# Case Study: A Helical Minibinder Against a Poribacterial DUF1844 Domain

The target is a DUF1844 domain-containing protein from a Poribacteria bacterium.

Target sequence: MDERKKGELPPVTFIGFVTTLANTAFAYMGGMEDTQTKKPVIDLNLARHTIDTLDMLKEKTKGNLTEDEERFLENVLFTLKMTFVRISTEQEKKEREDEDRGDIGHAHPKESTESA

Starting binder, the first running best: MLELLKSAKRIAEKTDNDVVVRALLQLLGYLIMEFIAVKKESSSSSSSSESEELARQIIKLMMEIIEAIQRKTGDRFRDELDFMRGILYRFRNN

The two are predicted to dock like this:
């Protein structure tokens, strides 16, 4: 049972790869702090791209995963998507508040394009 | 989150692959941060008994993952595990 021999890294696993991608998505959703500014790092474009990568991986491996692998991947995707919605909603709400401060008192008579 | 923790626990019970374990510990760290963020948002109003039960289940699973990793890896990740135990201890006492 010697997995680490002569300084070699452990075997590559599907679970390890999926977990690494999940961690990348979480990092882009405010899971890490910029060491210089002390502010959370949020890049929703990169977070979405990483989640889409996991969705693509799920489709490409359909029917070829163990039960544990399939369940883990599904649960990772569900949790990442729920977190993405929460963070995205918070970012849109903040953007609306900034726009409202910039638009003195008068709501724009027509709806602007932004998000919902 | 609860189902992901259940899946992660199953994996933690089966592996001593250090690359996988390190990735799982980082994942657990992110899930703890998410749990804290969501709990702070809900605690500003009243909490329900269902919400408290869910939080209790989440903390329990997080502790079980930590213990499963320690069983499989011994002292290789002691500092990381002790740090996470410290964070979770504050929520376990209700």
């Amino acid at each position: 049972m010697d997995e680490r021999k002569k300084g070699e890294l452990p075997p590559v696993t599907f679970i390890g790869f999926v977990t690494t991608l999940a961690n990348t998505a979480f990092a882009y959703m405010g899971g890490m702090e910029d060491t210089q500014t002390k502010k959370p790092v949020i890049d929703l474009n990169l977070a979405r791209h990483t989640i889409d990568t996991l969705d693509m991986l799920k489709e490409k491996t359909k029917g070829n995963l163990t039960e544990d692998e399939e369940r883990f991947l599904e649960n990772v995707l569900f949790t990442l998507k729920m977190t993405f919605v929460r963070i995205s909603t918070e970012q849109e709400k903040k953007e609306r508040e900034d726009e409202d401060r910039g638009d003195i008192g008068h709501a724009h008579p027509k709806e602007s394009t932004e998000s919902a | 989150m609860l189902e992901l923790l259940k899946s992660a626990k199953r994996i933690a019970e089966k592996t001593d692959n250090d690359v996988v374990v390190r990735a799982l510990l980082q994942l657990l760290g992110y899930l703890i941060m998410e749990f804290i963020a969501v709990k702070k948002e809900s605690s500003s109003s009243s909490s329900s008994s269902e919400s408290e039960e869910l939080a209790r289940q989440i903390i329990k699973l997080m502790m079980e993952i930590i213990e499963a990793i320690q069983r499989k890896t011994g002292d290789r990740f002691r500092d990381e595990l002790d740090f996470m135990r410290g964070i979770l201890y504050r929520f376990r006492n209700n």

No measured binding data enter this account: the structures and the effects of mutations alike are computed predictions.

## 1. S7A + Y30W + L31I

If you make S7A + Y30W + L31I in this binder, binding to the target is predicted to stay about where it was. On binder helix 1, S7 had packed on target F72 and hydrogen-bonded to target N75; A7 kept only the packing. On helix 2, W30 kept all of Y30's neighbors, target N23, F26, A27 and G31, while I31 lost L31's contact with target F26. The backbone hydrogen bond from binder E3 to target N75 also disappeared. The larger aromatic ring of W30 may have offset these losses. The starting design remained the running best.

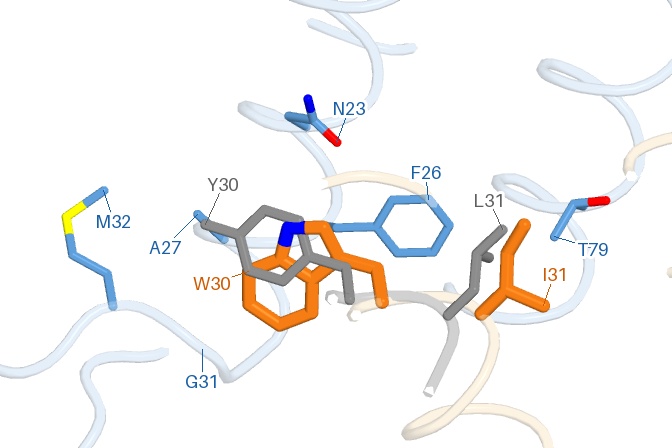
Close-up of Y30W and L31I (old side chains gray, new ones orange) beside target residues N23, F26, A27 and G31 (blue), in a variant predicted to associate about as readily as the running best. These views use one predicted model apiece and draw its polar contacts as dashes; the text follows the consensus of the predictions, so the two can differ.

## 2. N17H + A23V + E34R

If N17H + A23V + E34R is made, the binder is predicted to bind the target far worse. In the running best, loop residue N17 packed on target P10 and its side chain hydrogen-bonded to the backbone of target P11. On helix 2, A23 packed on target T19 and made a backbone hydrogen bond to target N23, while E34 packed on target T83 and formed a salt bridge with target R86. The variant had no reliably predicted placement, so its new contacts cannot be read. One plausible contributor is E34R, which set a positive charge where a negative one had faced R86. None of the mutations was kept.

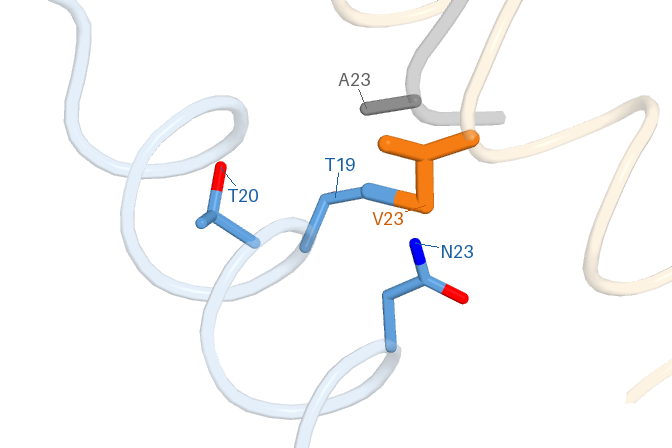
Close-up of A23V beside target residues T19, T20 and N23, from the N17H + A23V + E34R variant, predicted to associate far less readily than the running best.

## 3. R10I + L27K + E34S

For the R10I + L27K + E34S variant, the interface with the target is predicted to bind far worse. R10, on helix 1, had paired its positive charge with target D68, though it also lay near the like-charged target R71. L27, on helix 2, had packed on target T19, F26 and F72 while its backbone hydrogen-bonded to target N23. E34 had held its salt bridge with target R86. Again the binder could not be placed with confidence. L27K probably hurt, since it put a charge among largely nonpolar neighbors, but the mutations were not separated. The starting design stayed in place.

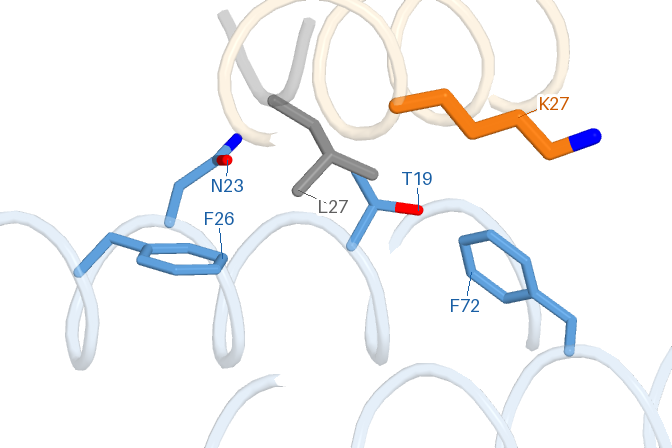
Close-up of L27K, laid onto the earlier design's pose, beside target residues T19, N23, F26 and F72, from the R10I + L27K + E34S variant, predicted to associate far less readily than the running best.

## 4. D18Q

Against the running best, the D18Q variant was predicted to win on affinity. Residue 18 lies at the start of helix 2, where both the old aspartate and the new glutamine only grazed target P10. The one recorded gain was elsewhere: binder E41, farther along the same helix, now packed on target R86. The mutation exchanged a charged side chain for a neutral polar one, but the contacts do not show why that should help. D18Q was carried forward, and the variant became the running best.

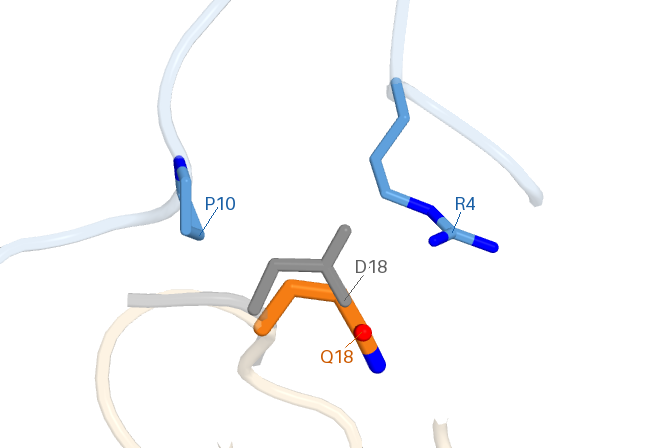
Close-up of D18Q beside target residues R4 and P10, in a variant predicted to associate more readily than the running best it was compared with.

## 5. E3N + Q18A + L24F

If you make E3N + Q18A + L24F in this binder, binding to the target is predicted to stay roughly put. N3, on helix 1, kept the hydrogen bond to target N75, as expected of a bond made by the binder's backbone. A18 still only grazed target P10. On helix 2, L24 had packed on target F72; the larger F24 reached target I15 and T19 as well. Meanwhile, E41 lost its packing on target R86, which may have offset the gain around F24. The D18Q design remained the running best.

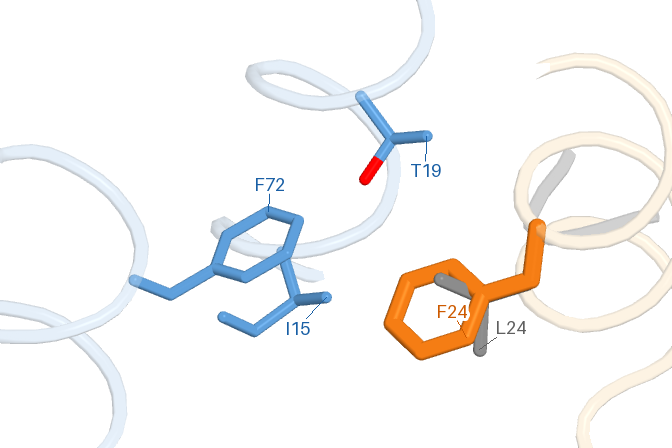
Close-up of L24F beside target residues I15, T19 and F72, from the E3N + Q18A + L24F variant, predicted to associate about as readily as the running best.

## 6. V19M + L27H + A37W

If V19M + L27H + A37W is made, the binder is predicted to bind the target far worse. All three positions are on helix 2. V19 had packed on target P10, L27 had sat against target T19, F26 and F72, and A37 had lain at the edge of the contact, near target R86. No dependable placement was predicted for the variant. Histidine is more polar than leucine and so probably a poorer partner for the two phenylalanines, although M19 and W37 may also have contributed. The running best was unchanged.

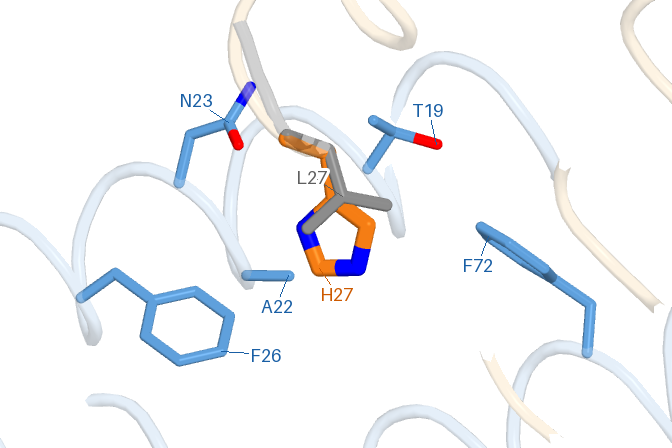
Close-up of L27H, laid onto the earlier design's pose, beside target residues T19, A22, N23, F26 and F72, from the V19M + L27H + A37W variant, predicted to associate far less readily than the running best.

## 7. A8E + K14R + E34Q

For the A8E + K14R + E34Q variant, the interface with the target is predicted to bind far worse. On helix 1, A8 had brushed target F72 and K14 had formed a salt bridge with target D68. On helix 2, E34 had packed on and hydrogen-bonded to target T83 while pairing with target R86. The new contacts could not be predicted confidently. K14R preserved the positive charge, whereas E34Q removed the negative one, so a lost salt bridge to R86 is a reasonable suspect. The variant was set aside.

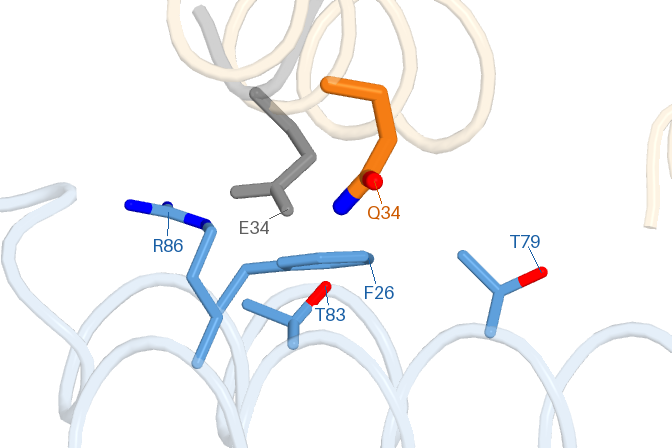
Close-up of E34Q, laid onto the earlier design's pose, beside target residues F26, T79, T83 and R86, from the A8E + K14R + E34Q variant, predicted to associate far less readily than the running best.

## 8. L4F + Y30F + E41D

Against the running best, the L4F + Y30F + E41D variant was predicted to lose heavily on affinity. Most contacts nevertheless survived. F4, on helix 1, still packed on target F72, N75, V76 and T79, and F30, on helix 2, still met target N23, F26, A27 and G31. The visible change was at residue 41: E41 had packed on and formed a salt bridge with target R86, while the shorter D41 did neither and stayed near the like-charged target E90. That loss may have contributed, but it hardly accounts for so large a drop. The running best stood.

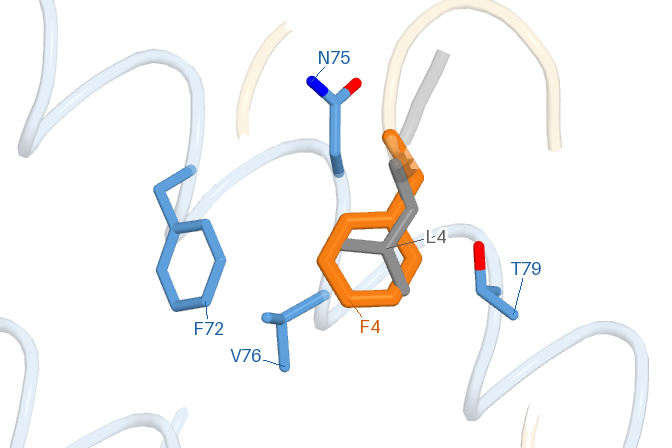
Close-up of L4F beside target residues F72, N75, V76 and T79, from the L4F + Y30F + E41D variant, predicted to associate far less readily than the running best.

## 9. N17A

If you make N17A in this binder, binding to the target is predicted to go down sharply. N17 lies in the loop between helices 1 and 2. Its side chain had hydrogen-bonded to the backbone of target P11 and packed on target P10; A17 made no steady contact. Binder L24 also lost its packing on target F72. Because this was a single mutation, the predicted loss can be assigned to position 17, probably because alanine has no polar group to replace the hydrogen bond. N17 was retained.

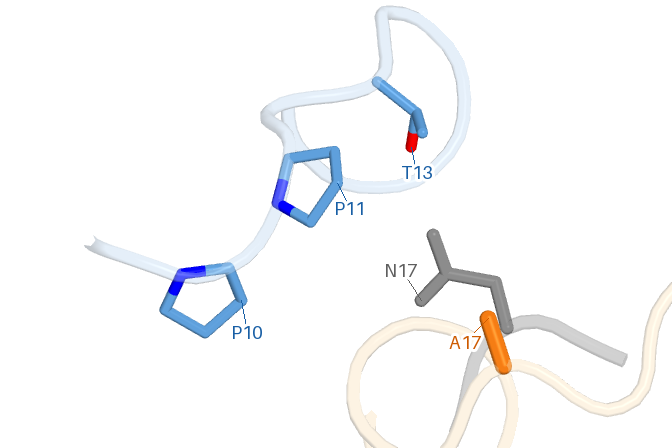
Close-up of N17A beside target residues P10, P11 and T13, in a variant predicted to associate far less readily than the running best.

## 10. E3N + V19F + A23Q

If E3N + V19F + A23Q is made, the binder is predicted to bind the target better. N3 kept the backbone hydrogen bond to target N75. F19 packed on target P10, as V19 had, and also on target G16. Q23 kept A23's packing on target T19 and its backbone hydrogen bond to target N23, then added another hydrogen bond to N23. N17 lost its packing on P10 but not its hydrogen bond to P11. The larger F19 and the polar Q23 plausibly helped, though their shares cannot be separated. All three mutations joined D18Q in the new running best.

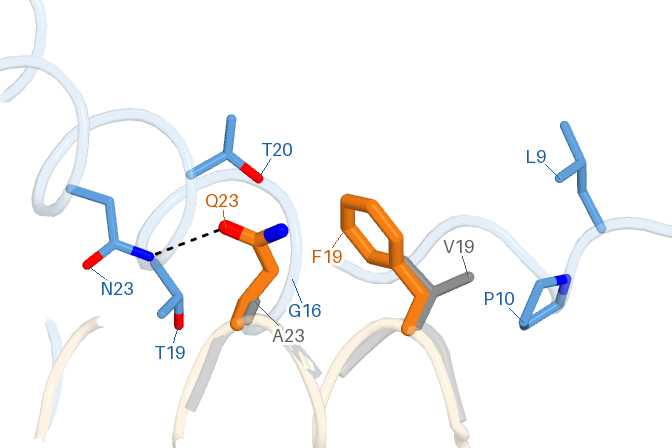
Close-up of V19F and A23Q beside target residues P10, G16, T19 and N23, from the E3N + V19F + A23Q variant, predicted to associate more readily than the running best it was compared with.

## 11. L24F

For the L24F variant, the interface with the target is predicted to bind about the same. Made alone on helix 2, the mutation again extended packing from target F72 to target I15 and T19. Elsewhere, binder S7 lost its hydrogen bond to target N75, and binder R10 came near the like-charged target R71. These changes may have cancelled the benefit of the larger ring. L24 stayed in the running best.

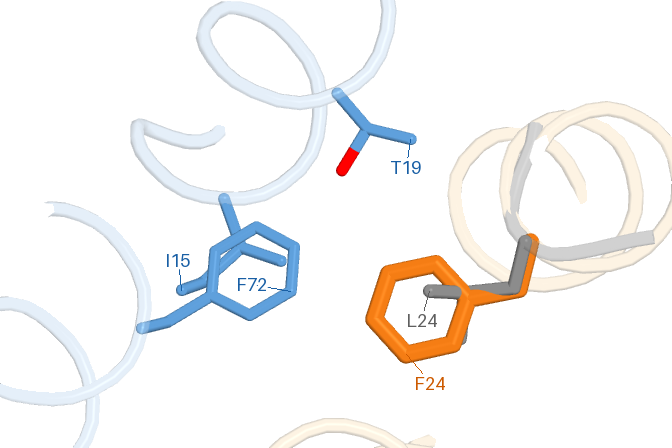
Close-up of L24F beside target residues I15, T19 and F72, in a variant predicted to associate about as readily as the running best.

## 12. D75I

Against the running best, the D75I variant was predicted to lose heavily on affinity. Residue 75 is on helix 4 and had no steady contact with the target before or after the mutation. The interface therefore offers no explanation. Replacing a charged residue with a greasy one might have disturbed the binder itself, but that is only a possibility. D75 was kept.

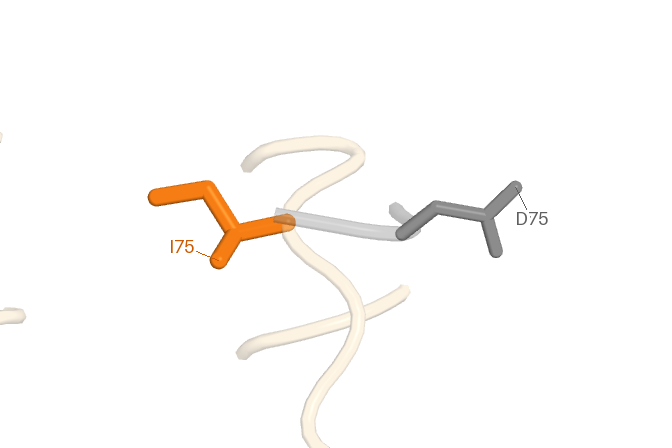
Close-up of D75I, with the old binder laid onto the new pose and no target residue near enough to draw, in a variant predicted to associate far less readily than the running best.

## 13. L27N

If you make L27N in this binder, binding to the target is predicted to go down sharply. L27 had packed on target T19, F26 and F72, with its backbone hydrogen-bonded to target N23. The variant's placement was too uncertain for its contacts to be read. With no other mutation present, the loss can be assigned to position 27, where a polar asparagine is probably a poor substitute for leucine beside two aromatic rings. The running best kept L27.

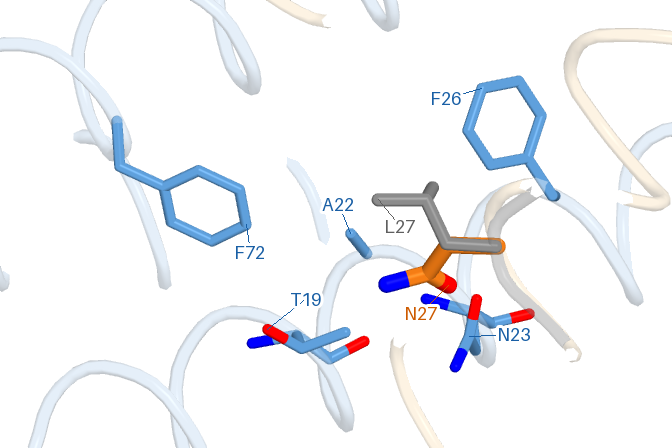
Close-up of L27N, laid onto the earlier design's pose, beside target residues T19, A22, N23, F26 and F72, in a variant predicted to associate far less readily than the running best.

## 14. R76E

If R76E is made, the binder is predicted to bind the target about equally well. R76, on helix 4, made no steady contact with the target, and neither did E76, despite the reversed charge. Binder R10 gained packing on target D68, with no clear overall benefit. The mutation probably mattered little because it removed no direct contact, though D75I shows that distance from the target does not guarantee tolerance. R76 remained.

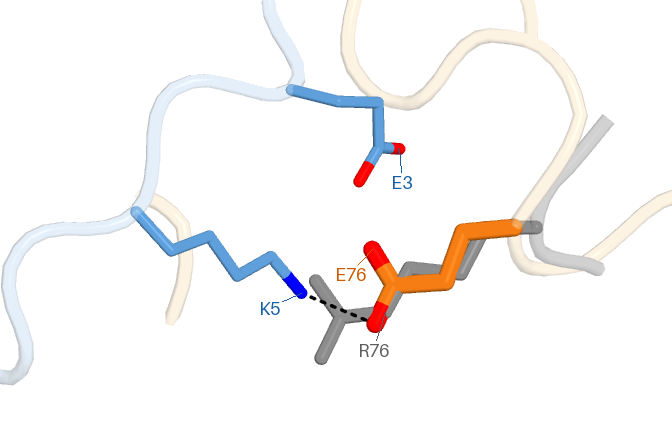
Close-up of R76E beside target residues E3 and K5, in a variant predicted to associate about as readily as the running best.

## 15. E41M

For the E41M variant, the interface with the target is predicted to bind about the same. On helix 2, E41 had packed on and formed a salt bridge with target R86, while lying near the like-charged target E90. M41 kept the packing but gave up the salt bridge; binder R10 also gained packing on target D68. Losing an attraction and a repulsion together may explain the near balance. E41 was left in place.

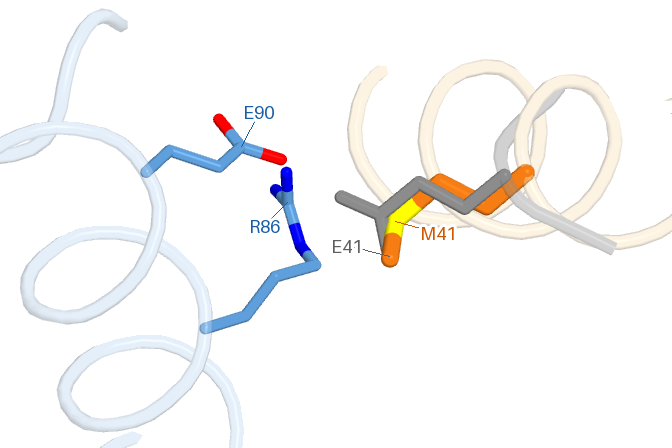
Close-up of E41M beside target residues R86 and E90, in a variant predicted to associate about as readily as the running best.

## 16. A8I + R10H + Q18A

Against the running best, the A8I + R10H + Q18A variant was predicted to tie, near enough, on affinity. I8 still only brushed target F72, and A18 only grazed target P10. On helix 1, H10 replaced R10's salt bridge to target D68 with a hydrogen bond, which may have been enough to hold that contact. None of the mutations was adopted.

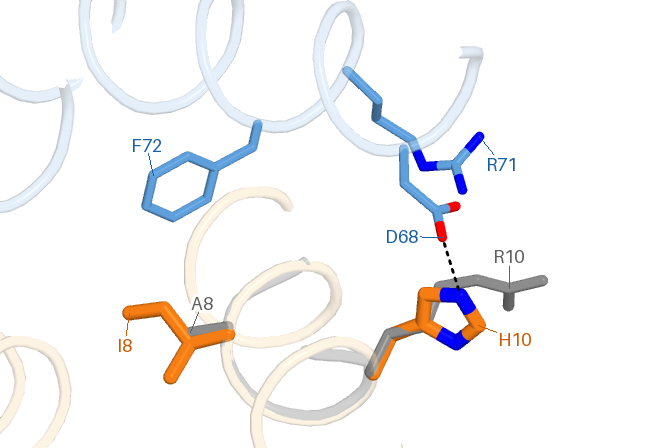
Close-up of A8I and R10H beside target residues D68, R71 and F72, from the A8I + R10H + Q18A variant, predicted to associate about as readily as the running best.

## The Final Design

The overall best was the design from variant 10, which carries E3N, D18Q, V19F and A23Q and is predicted to bind better than the starting binder.

Final sequence: MLNLLKSAKRIAEKTDNQFVVRQLLQLLGYLIMEFIAVKKESSSSSSSSESEELARQIIKLMMEIIEAIQRKTGDRFRDELDFMRGILYRFRNN

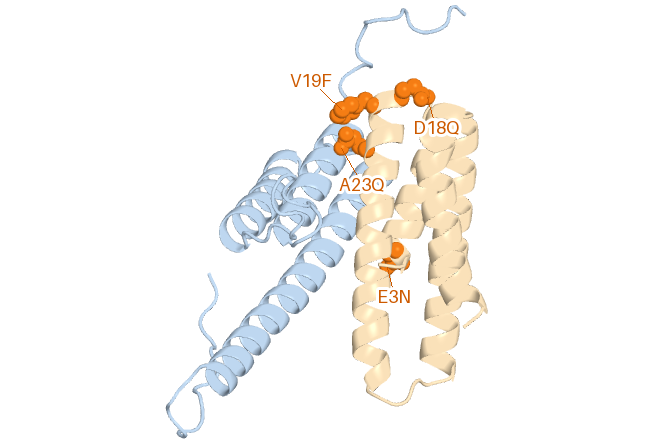
The whole final complex, with the target in pale blue, the binder in pale orange and the side chains that differ from the start as orange spheres.

## What This Target Wants from a Binder

The predictions most clearly favor leucine at binder position 27, against target T19, F26 and F72. Asparagine alone was heavily penalized there, and lysine and histidine failed in combinations. They also favor asparagine at position 17, whose side chain reaches the backbone of target P11; alanine alone was costly, and histidine failed in company.

A negative charge at position 34, facing target R86, looks valuable, but every replacement was tested alongside other mutations. At position 10, arginine or histidine can engage target D68. Position 24 accepts leucine or phenylalanine, and position 41 accepts glutamate or methionine, while aspartate there appeared only in a failed combination.

Phenylalanine at 19 and glutamine at 23 are favored as part of a successful set, not as proven individual gains. Glutamine at 18 was favored over aspartate for reasons the contacts leave open. The predictions advise against polar or charged replacements at 27, loss of the polar side chain at 17, and assuming that residues far from the target, such as D75, can be changed freely.